# Nanobody variants against a DUF4253 domain-containing protein

The target was a DUF4253 domain-containing protein from Gammaproteobacteria.

Target sequence: MGLDISFVACPRDEIMEMGVFRKVNALLQWVNTYVMTVENCAYIPISKEDLEKLQGTLNQLTTDNCQELFPTQEGFFYGSTEYDECYWEDVQAIKEWLDKTLAEFDFGEEMLFFSAWW

Starting nanobody (numbered sequentially, not by an antibody scheme): QVQLVESGGGLVQPGGSLRLSCAASGFTLSNDTMIWVRQAPGKGPEWIAYIYKDETKIRDDSTKGRFTISRDNAKNTLYLQMTSLKPEDTALYYCARIDNSPRRRYYRGPGTQVTVSS

Predicted complex (target, then binder):
């Protein structure tokens, strides 16, 4: 019961989870704004360019610009909309995931998808 | 039991048009994420078009507005309309299904070959 976000790789026999985030509503808002409308349970194709754009956005975040560049989103199960310690911990977790994924994931051989459940 | 079968490919001259079909059985395709994917020789898979419920998206950077995705729910069939075809569109085209069920989150068909050559 709550917003669950998964990045999943193009499967062979089954889908592999590449990253999991819970109640990071700003991430859902970002994908909905810059990639495509996110329907509950849909699998949204994510390009390397999409992740590079997200990385660029998160790398420039400050307390002064975060409400403009990476805004939180209200929703019944989306979690807090505060720009507090948890928000910045989530931003850091996503940045670390992006660093690893952009270095290691072979977008030339596999496809990546975003999925959100609420 | 789940099956996807593509048809409509073939040899076509530059500037030509093709309509690809993906007949689905064993599930109702309007309930799941459906994607057209192409794979050219020596290249990785490239998603081309996406549909989930009433949301569609075409990968505009590679198709330049020449492709359209649609479905016929009564026939449980997905379509890709291709126009103004170019040699760089030559690839194996297949449809893929992603659902919410554990262990069977990704299916693809065997594909239909599209060859654009003079």
């Amino acid at each position: 019961m709550g917003l669950d976000i998964s990045f999943v790789a193009c499967p062979r026999d089954e889908i592999m989870e590449m990253g999991v985030f819970r109640k990071v509503n700003a991430l859902l808002q970002w994908v909905n704004t810059y990639v495509m409308t996110v329907e509950n349970c849909a699998y949204i194709p994510i390009s390397k360019e999409d992740l590079e754009k997200l990385q660029g956005t998160l790398n420039q975040l400050t307390t002064d610009n975060c409400q403009e560049l990476f805004p939180t989103q209200e929703g019944f199960f989306y979690g807090s909309t505060e720009y507090d310690e948890c928000y910045w911990e989530d931003v850091q977790a996503i940045k670390e995931w992006l660093d690893k994924t952009l270095a290691e994931f072979d977008f030339g051989e596999e496809m990546l998808f975003f999925s959100a459940w609420w | 039991q789940v099956q996807l079968v593509e048809s409509g490919g073939g040899l076509v001259q530059p500037g030509g048009s093709l309509r690809l079909s993906c007949a689905a059985s064993g599930f109702t395709l309007s309930n799941d994420t459906m994607i057209w994917v192409r794979q050219a020789p020596g290249k990785g898979p490239e998603w081309i078009a996406y549909i989930y419920k009433d949301e569609t998206k075409i990968r505009d950077d590679s198709t330049k507005g020449r492709f359209t995705i649609s479905r016929d729910n009564a026939k449980n069939t997905l379509y890709l309309q291709m126009t103004s075809l170019k040699p760089e569109d030559t690839a194996l085209y297949y449809c893929a299904r992603i659902d919410n069920s554990p262990r069977r989150r990704y299916y693809r068909g065997p594909g239909t070959q599209v060859t654009v050559s003079s």

All structures and outcomes here were computed rather than measured, so real binding may differ.

## 1. Tyr52→Ser

Computed binding went down sharply with Tyr52→Ser in the binder's CDR2. The tyrosine had rested against target Glu39 and Ala42 and hydrogen-bonded to the Asn40 backbone. With serine, probably too short to cover this loop, the nanobody could not be placed reliably.

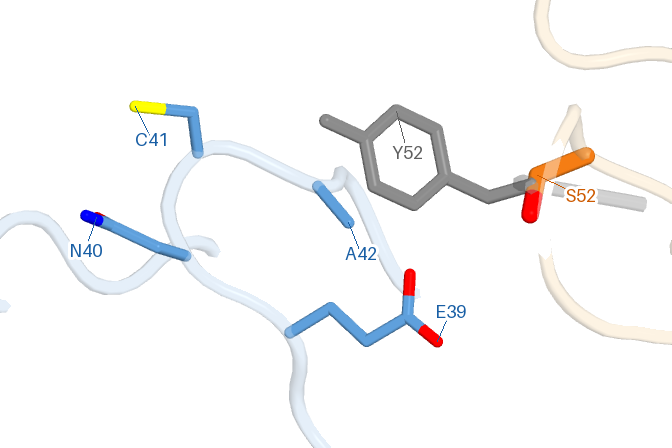
Tyr52→Ser, with the old side chain in gray, the new one in orange and target Glu39, Asn40, Cys41 and Ala42 in blue. In every panel, a dashed line is a polar contact in that particular model; some don't hold up in repeat predictions, and the text doesn't count them.

## 2. Tyr52→Thr

Tyr52→Thr gave a large predicted loss against the starting design. Again, no dependable binding arrangement emerged, suggesting that threonine's extra methyl group could not stand in for a ring against target Glu39 and Ala42.

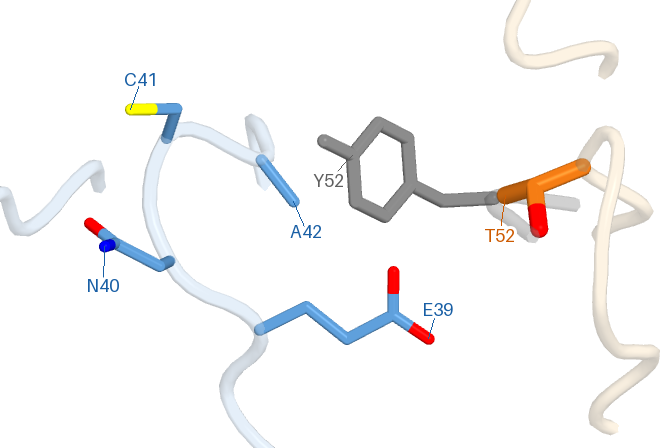
Tyr52→Thr beside target residues Glu39 to Ala42.

## 3. Ile35→Trp

The CDR1 replacement Ile35→Trp came out far behind in the prediction. Isoleucine had made a hydrophobic contact with target Phe113, whereas tryptophan left the binder's position uncertain. The bulky indole may not have fitted there.

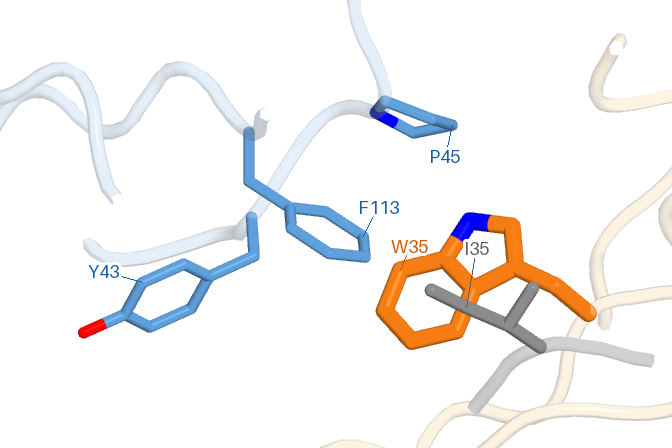
Ile35→Trp with target Tyr43, Pro45 and Phe113.

## 4. Glu55→Thr

Glu55→Thr in CDR2 brought a large predicted gain and became the baseline. The glutamate had lain against target Thr37 and Glu39, putting negative charges close together. Threonine instead hydrogen-bonded to Glu39, and binder Tyr52 gained contact with target Cys41. Trading repulsion for a hydrogen bond likely explained the gain.

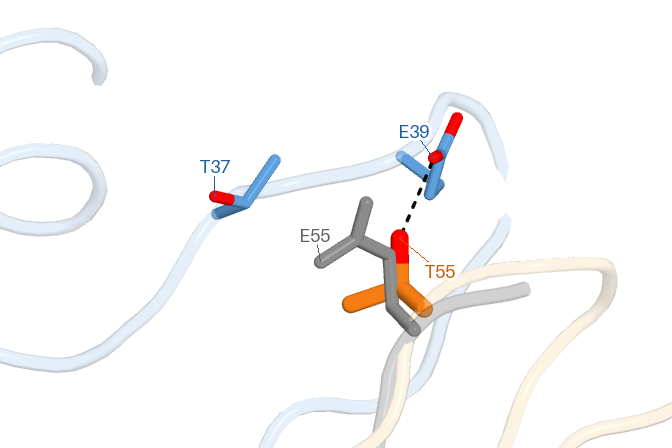
Glu55→Thr beside target Thr37 and Glu39.

## 5. Tyr106→Glu

With Tyr106→Glu in CDR3, the nanobody was expected to be a much weaker binder than the baseline. Tyrosine had touched target Cys10 and Met111, while the variant yielded no reliable complex. A carboxylate was probably a poor match for these nonpolar side chains.

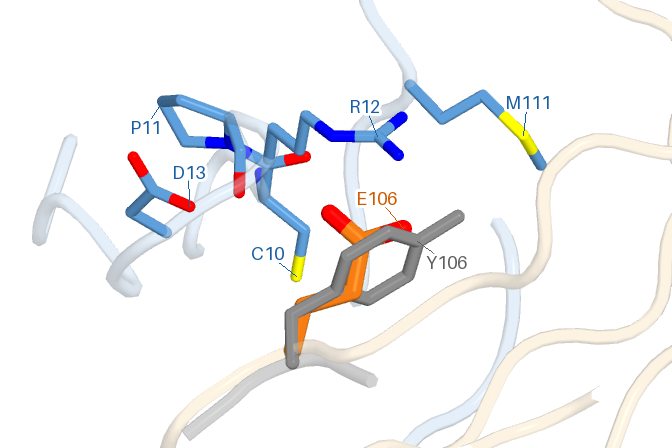
Tyr106→Glu with target Cys10, Asp13 and Met111.

## 6. Tyr106→Trp

Tyr106→Trp left computed binding about level, so tyrosine stayed. Tryptophan kept the contacts with target Cys10 and Met111 and also reached Pro11 and Phe113. The site appeared to accept a larger aromatic ring without rewarding it.

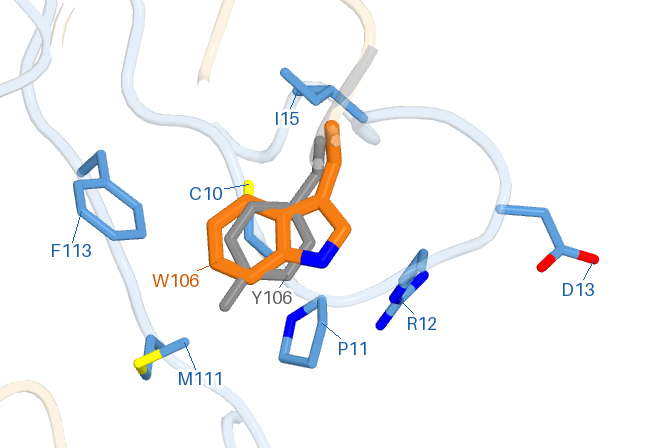
Tyr106→Trp among target Cys10, Pro11, Met111 and Phe113.

## 7. Thr55→Arg

A large predicted loss followed Thr55→Arg in CDR2. Arginine touched target Thr37 and replaced the hydrogen bond to Glu39 with a salt bridge, while binder Tyr52 lost contact with target Cys41. Both glutamate and arginine trailed threonine, so a short, neutral side chain seemed to matter more than an opposite charge.

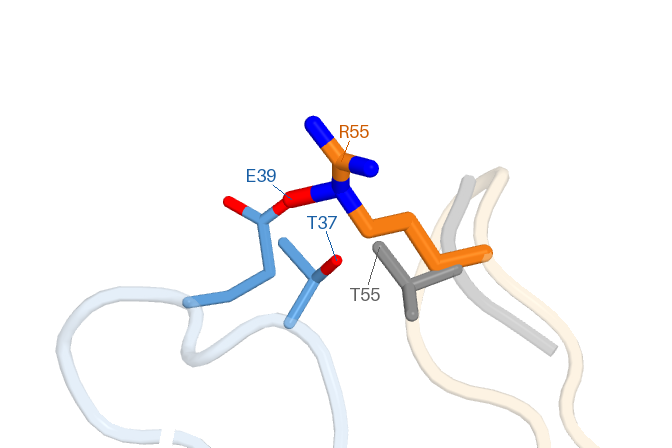
Thr55→Arg beside target Thr37 and Glu39.

## 8. Tyr52→Asn

Tyr52→Asn sent computed binding far down. Where tyrosine had covered target Glu39, Cys41 and Ala42, asparagine only grazed Glu39 and Ala42. Elsewhere, binder Thr33 lost its packing against target Tyr43, and binder Gly44 its backbone hydrogen bond to target Gly108. New contacts from binder Trp47 to target Met36 and binder Tyr106 to target Phe113 evidently did not compensate.

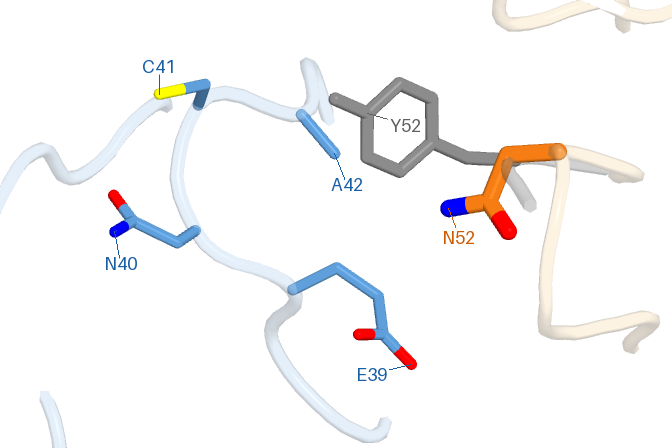
Tyr52→Asn with target residues Glu39 to Ala42.

## 9. Lys57→Leu

The CDR2 variant Lys57→Leu came out behind the baseline in the prediction. Both side chains lay against target Met36, so the contacts did not explain the difference.

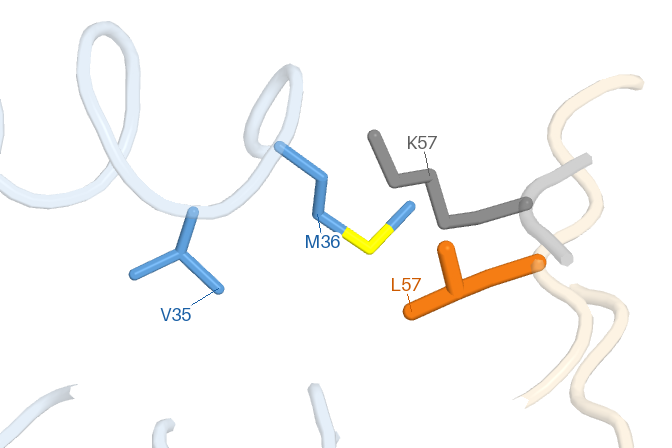
Lys57→Leu beside target Val35 and Met36.

## 10. Thr33→Ala

Computed binding dropped steeply with Thr33→Ala in CDR1. Threonine had sat against target Tyr43 and hydrogen-bonded to its backbone, but alanine, lacking a hydroxyl, only brushed that residue. Binder Arg104 gained a hydrogen bond to Tyr43. However, binder Tyr50 and Tyr52 lost contact with target Ile44 and Cys41, respectively, and binder Thr55 lost its hydrogen bond to target Glu39. Thr33 may therefore have helped seat CDR2.

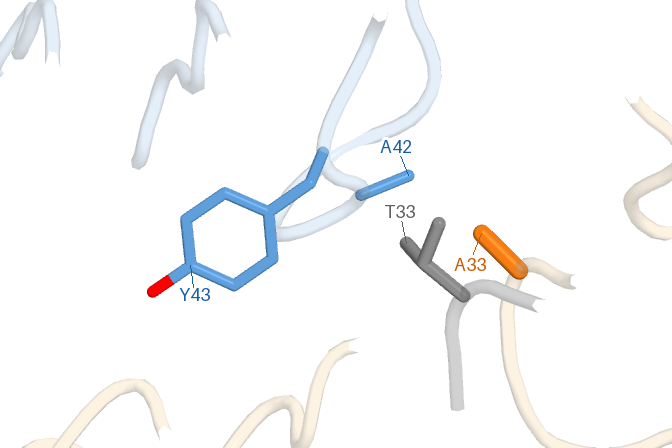
Thr33→Ala with target Ala42 and Tyr43.

## 11. Tyr106→Asn

Tyr106→Asn was expected to make a weaker binder. Asparagine still touched target Cys10 but no longer Met111, and binder Arg104 lost a salt bridge to target Glu17, although binder Asn100 gained contacts with target Val8, Ile15 and Tyr43. Together with the glutamate and tryptophan variants, this suggested a preference for a ring able to reach Met111.

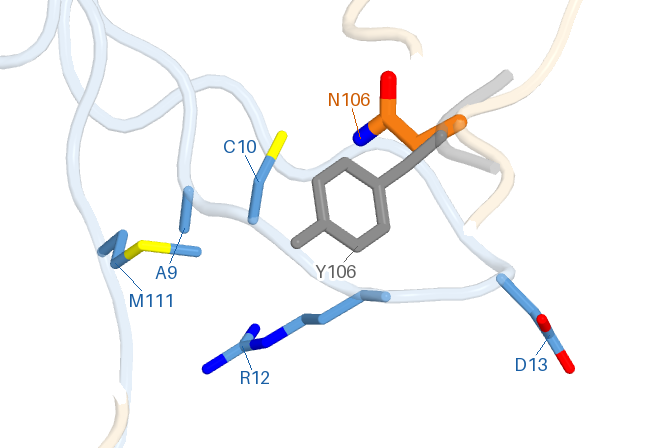
Tyr106→Asn with target Cys10, Asp13 and Met111.

## 12. Tyr52→Phe

Computed binding went up with Tyr52→Phe, which joined Thr55 in the baseline. Phenylalanine covered target Glu39, Cys41 and Ala42 just as tyrosine had. This pointed to the ring as the useful part, though the unchanged contacts left the gain unexplained.

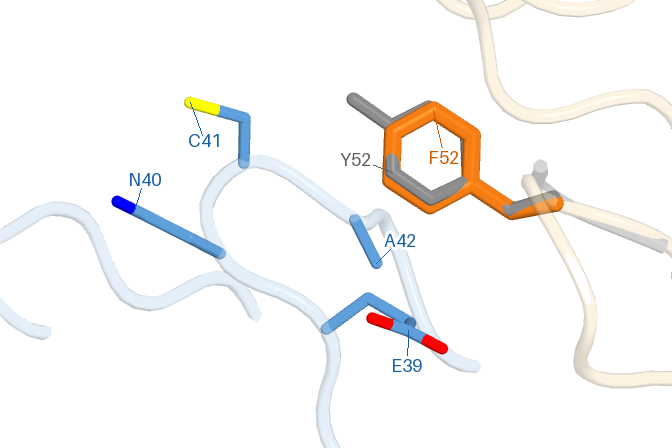
Tyr52→Phe beside target residues Glu39 to Ala42.

## 13. Ile98→Leu

Ile98→Leu in CDR3 came out ahead in the prediction and was carried forward with Thr55 and Phe52. Leucine kept the contacts with target Tyr43 and Phe113 and added Ile15. Binder Arg104 also settled against Ile15, and backbone-to-backbone hydrogen bonds formed from Arg104 to Ile15 and from binder Tyr106 to target Asp13. Moving the side chain's branch outward may have let CDR3 fit more closely along this stretch.

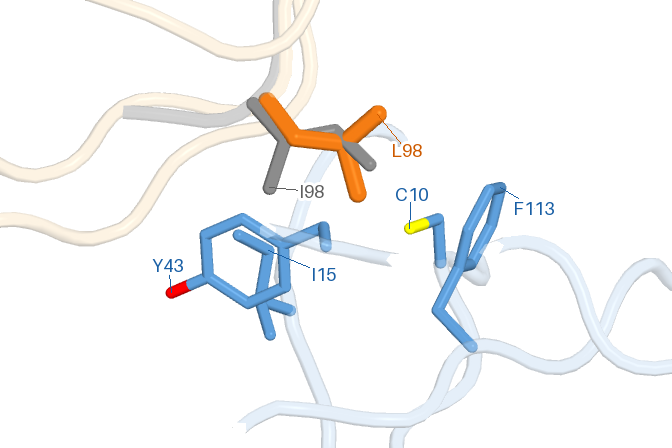
Ile98→Leu among target Cys10, Ile15, Tyr43 and Phe113.

## 14. Thr33→Ser

Thr33→Ser produced a predicted loss against the new baseline. Serine preserved both the packing and the hydrogen bond with target Tyr43, but other contacts shifted. Binder Phe52 left target Cys41, and hydrogen bonds from binder Thr55 to target Glu39 and binder Arg104 to target Ile15 disappeared. Binder Tyr50 and Thr55 picked up target Tyr43 and Met36, respectively. Threonine's methyl group may have helped keep the surfaces aligned.

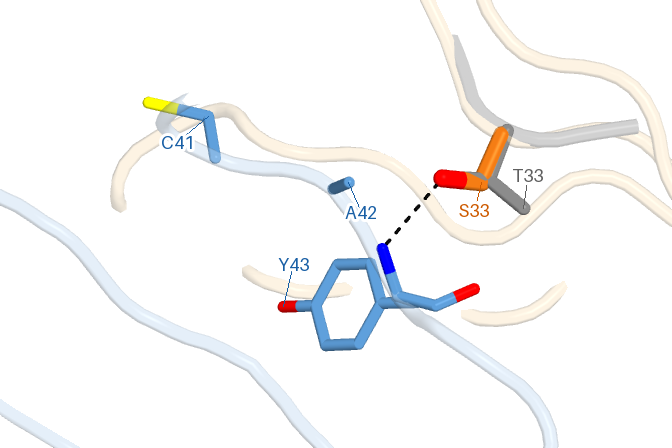
Thr33→Ser with target Cys41, Ala42 and Tyr43.

## 15. Phe52→Tyr

The reversal Phe52→Tyr made little difference to computed binding, and phenylalanine was retained. Tyrosine kept the contacts with target Glu39, Cys41 and Ala42 and added a hydrogen bond to the Asn40 backbone. Phenylalanine's earlier advantage thus did not recur with binder Leu98 present, and either ring seemed suitable.

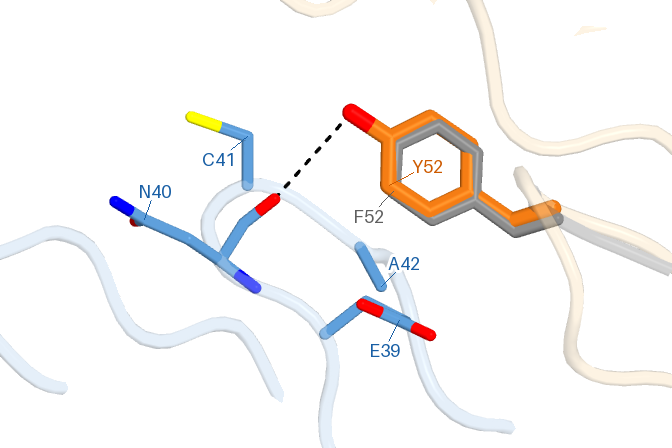
Phe52→Tyr beside target residues Glu39 to Ala42.

## 16. Thr33→Trp

Thr33→Trp fell far behind the baseline in the prediction. The packing and hydrogen bond with target Tyr43 remained, and the indole reached Phe113. Yet binder Tyr50 and Lys53 lost contact with target Ile44 and Glu39, respectively, and binder Lys57 lost a hydrogen bond to the target's Val35 backbone. The added bulk probably displaced CDR2.

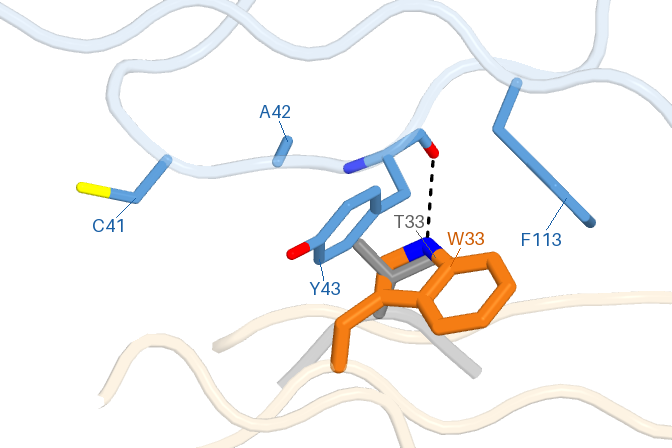
Thr33→Trp with target Cys41, Ala42, Tyr43 and Phe113.

## 17. Tyr50→Leu

A much weaker binder was expected from Tyr50→Leu in CDR2. Tyrosine had spanned target Met36, Ile44 and Pro45, whereas leucine missed Ile44. Binder Lys53 also parted from target Glu39, and binder Arg104 lost its hydrogen bond to target Tyr43. This hydrophobic patch apparently needed the reach of the larger side chain.

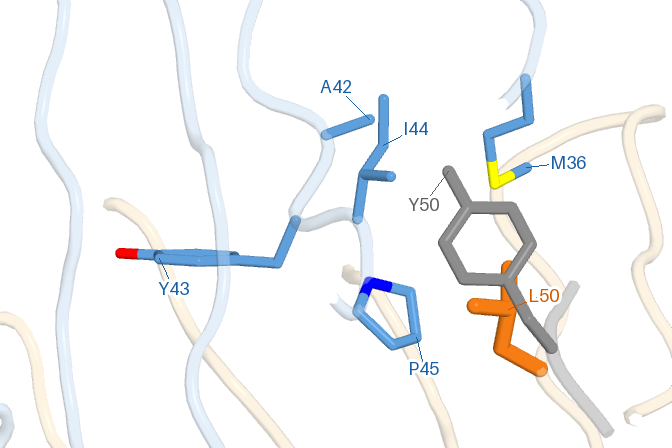
Tyr50→Leu with target Met36, Ile44 and Pro45.

## 18. Thr33→Met

Thr33→Met resulted in a large predicted loss. Methionine lay against target Ala42 and Tyr43 but gave up the hydrogen bond to the Tyr43 backbone, which now bonded to binder Tyr50. Binder Arg104 gained packing with Tyr43 but lost its backbone bond to target Ile15, while binder Phe52 and Leu98 lost contact with target Cys41 and Ile15, respectively. As with the other replacements of Thr33, the disturbance seemed to spread to neighboring loops.

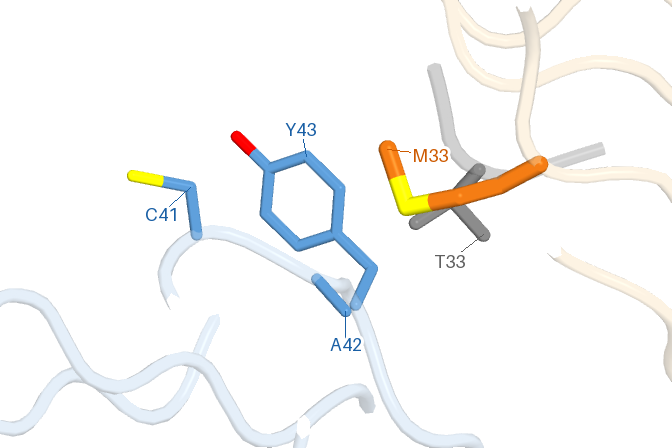
Thr33→Met with target Cys41, Ala42 and Tyr43.

## The resulting design and the target's preferences

The best design overall combined Glu55→Thr, Tyr52→Phe and Ile98→Leu. It was expected to be a much stronger binder than the start, and its interface was modelled with confidence.

Final sequence: QVQLVESGGGLVQPGGSLRLSCAASGFTLSNDTMIWVRQAPGKGPEWIAYIFKDTTKIRDDSTKGRFTISRDNAKNTLYLQMTSLKPEDTALYYCARLDNSPRRRYYRGPGTQVTVSS

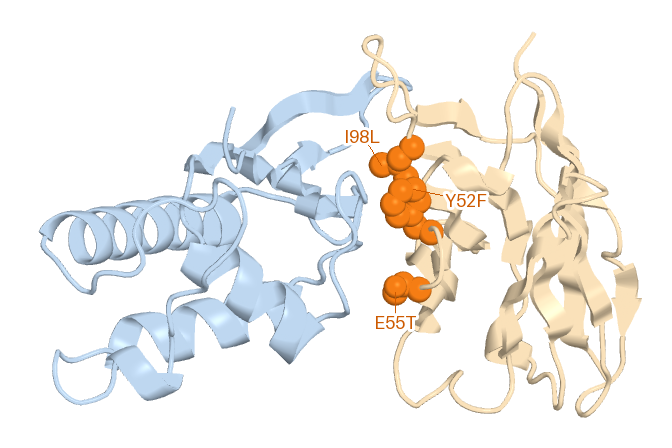
The whole final complex, with the target in pale blue, the binder in pale orange and binder Phe52, Thr55 and Leu98 as orange spheres.

Along the target's Met36 to Pro45 stretch, the predictions favored tyrosine at binder position 50 and phenylalanine or tyrosine at 52. Beside these rings, they favored threonine at 33, bonding to the target's Tyr43 backbone, and at 55, bonding to target Glu39. Lysine was preferred to leucine at 57.

On the target's nonpolar surface around Cys10, Ile15, Met111 and Phe113, they favored isoleucine at binder position 35, leucine at 98 and an aromatic residue at 106, with CDR3 backbone bonds to target Asp13 and Ile15. Binder Arg104 and framework residues Val37, Gly44, Pro45 and Trp47 also made contacts but were never varied.

The predictions argued against removing the rings at 50, 52 or 106, placing a long charged side chain of either sign at 55, putting tryptophan at 35, or making Thr33 either smaller or larger.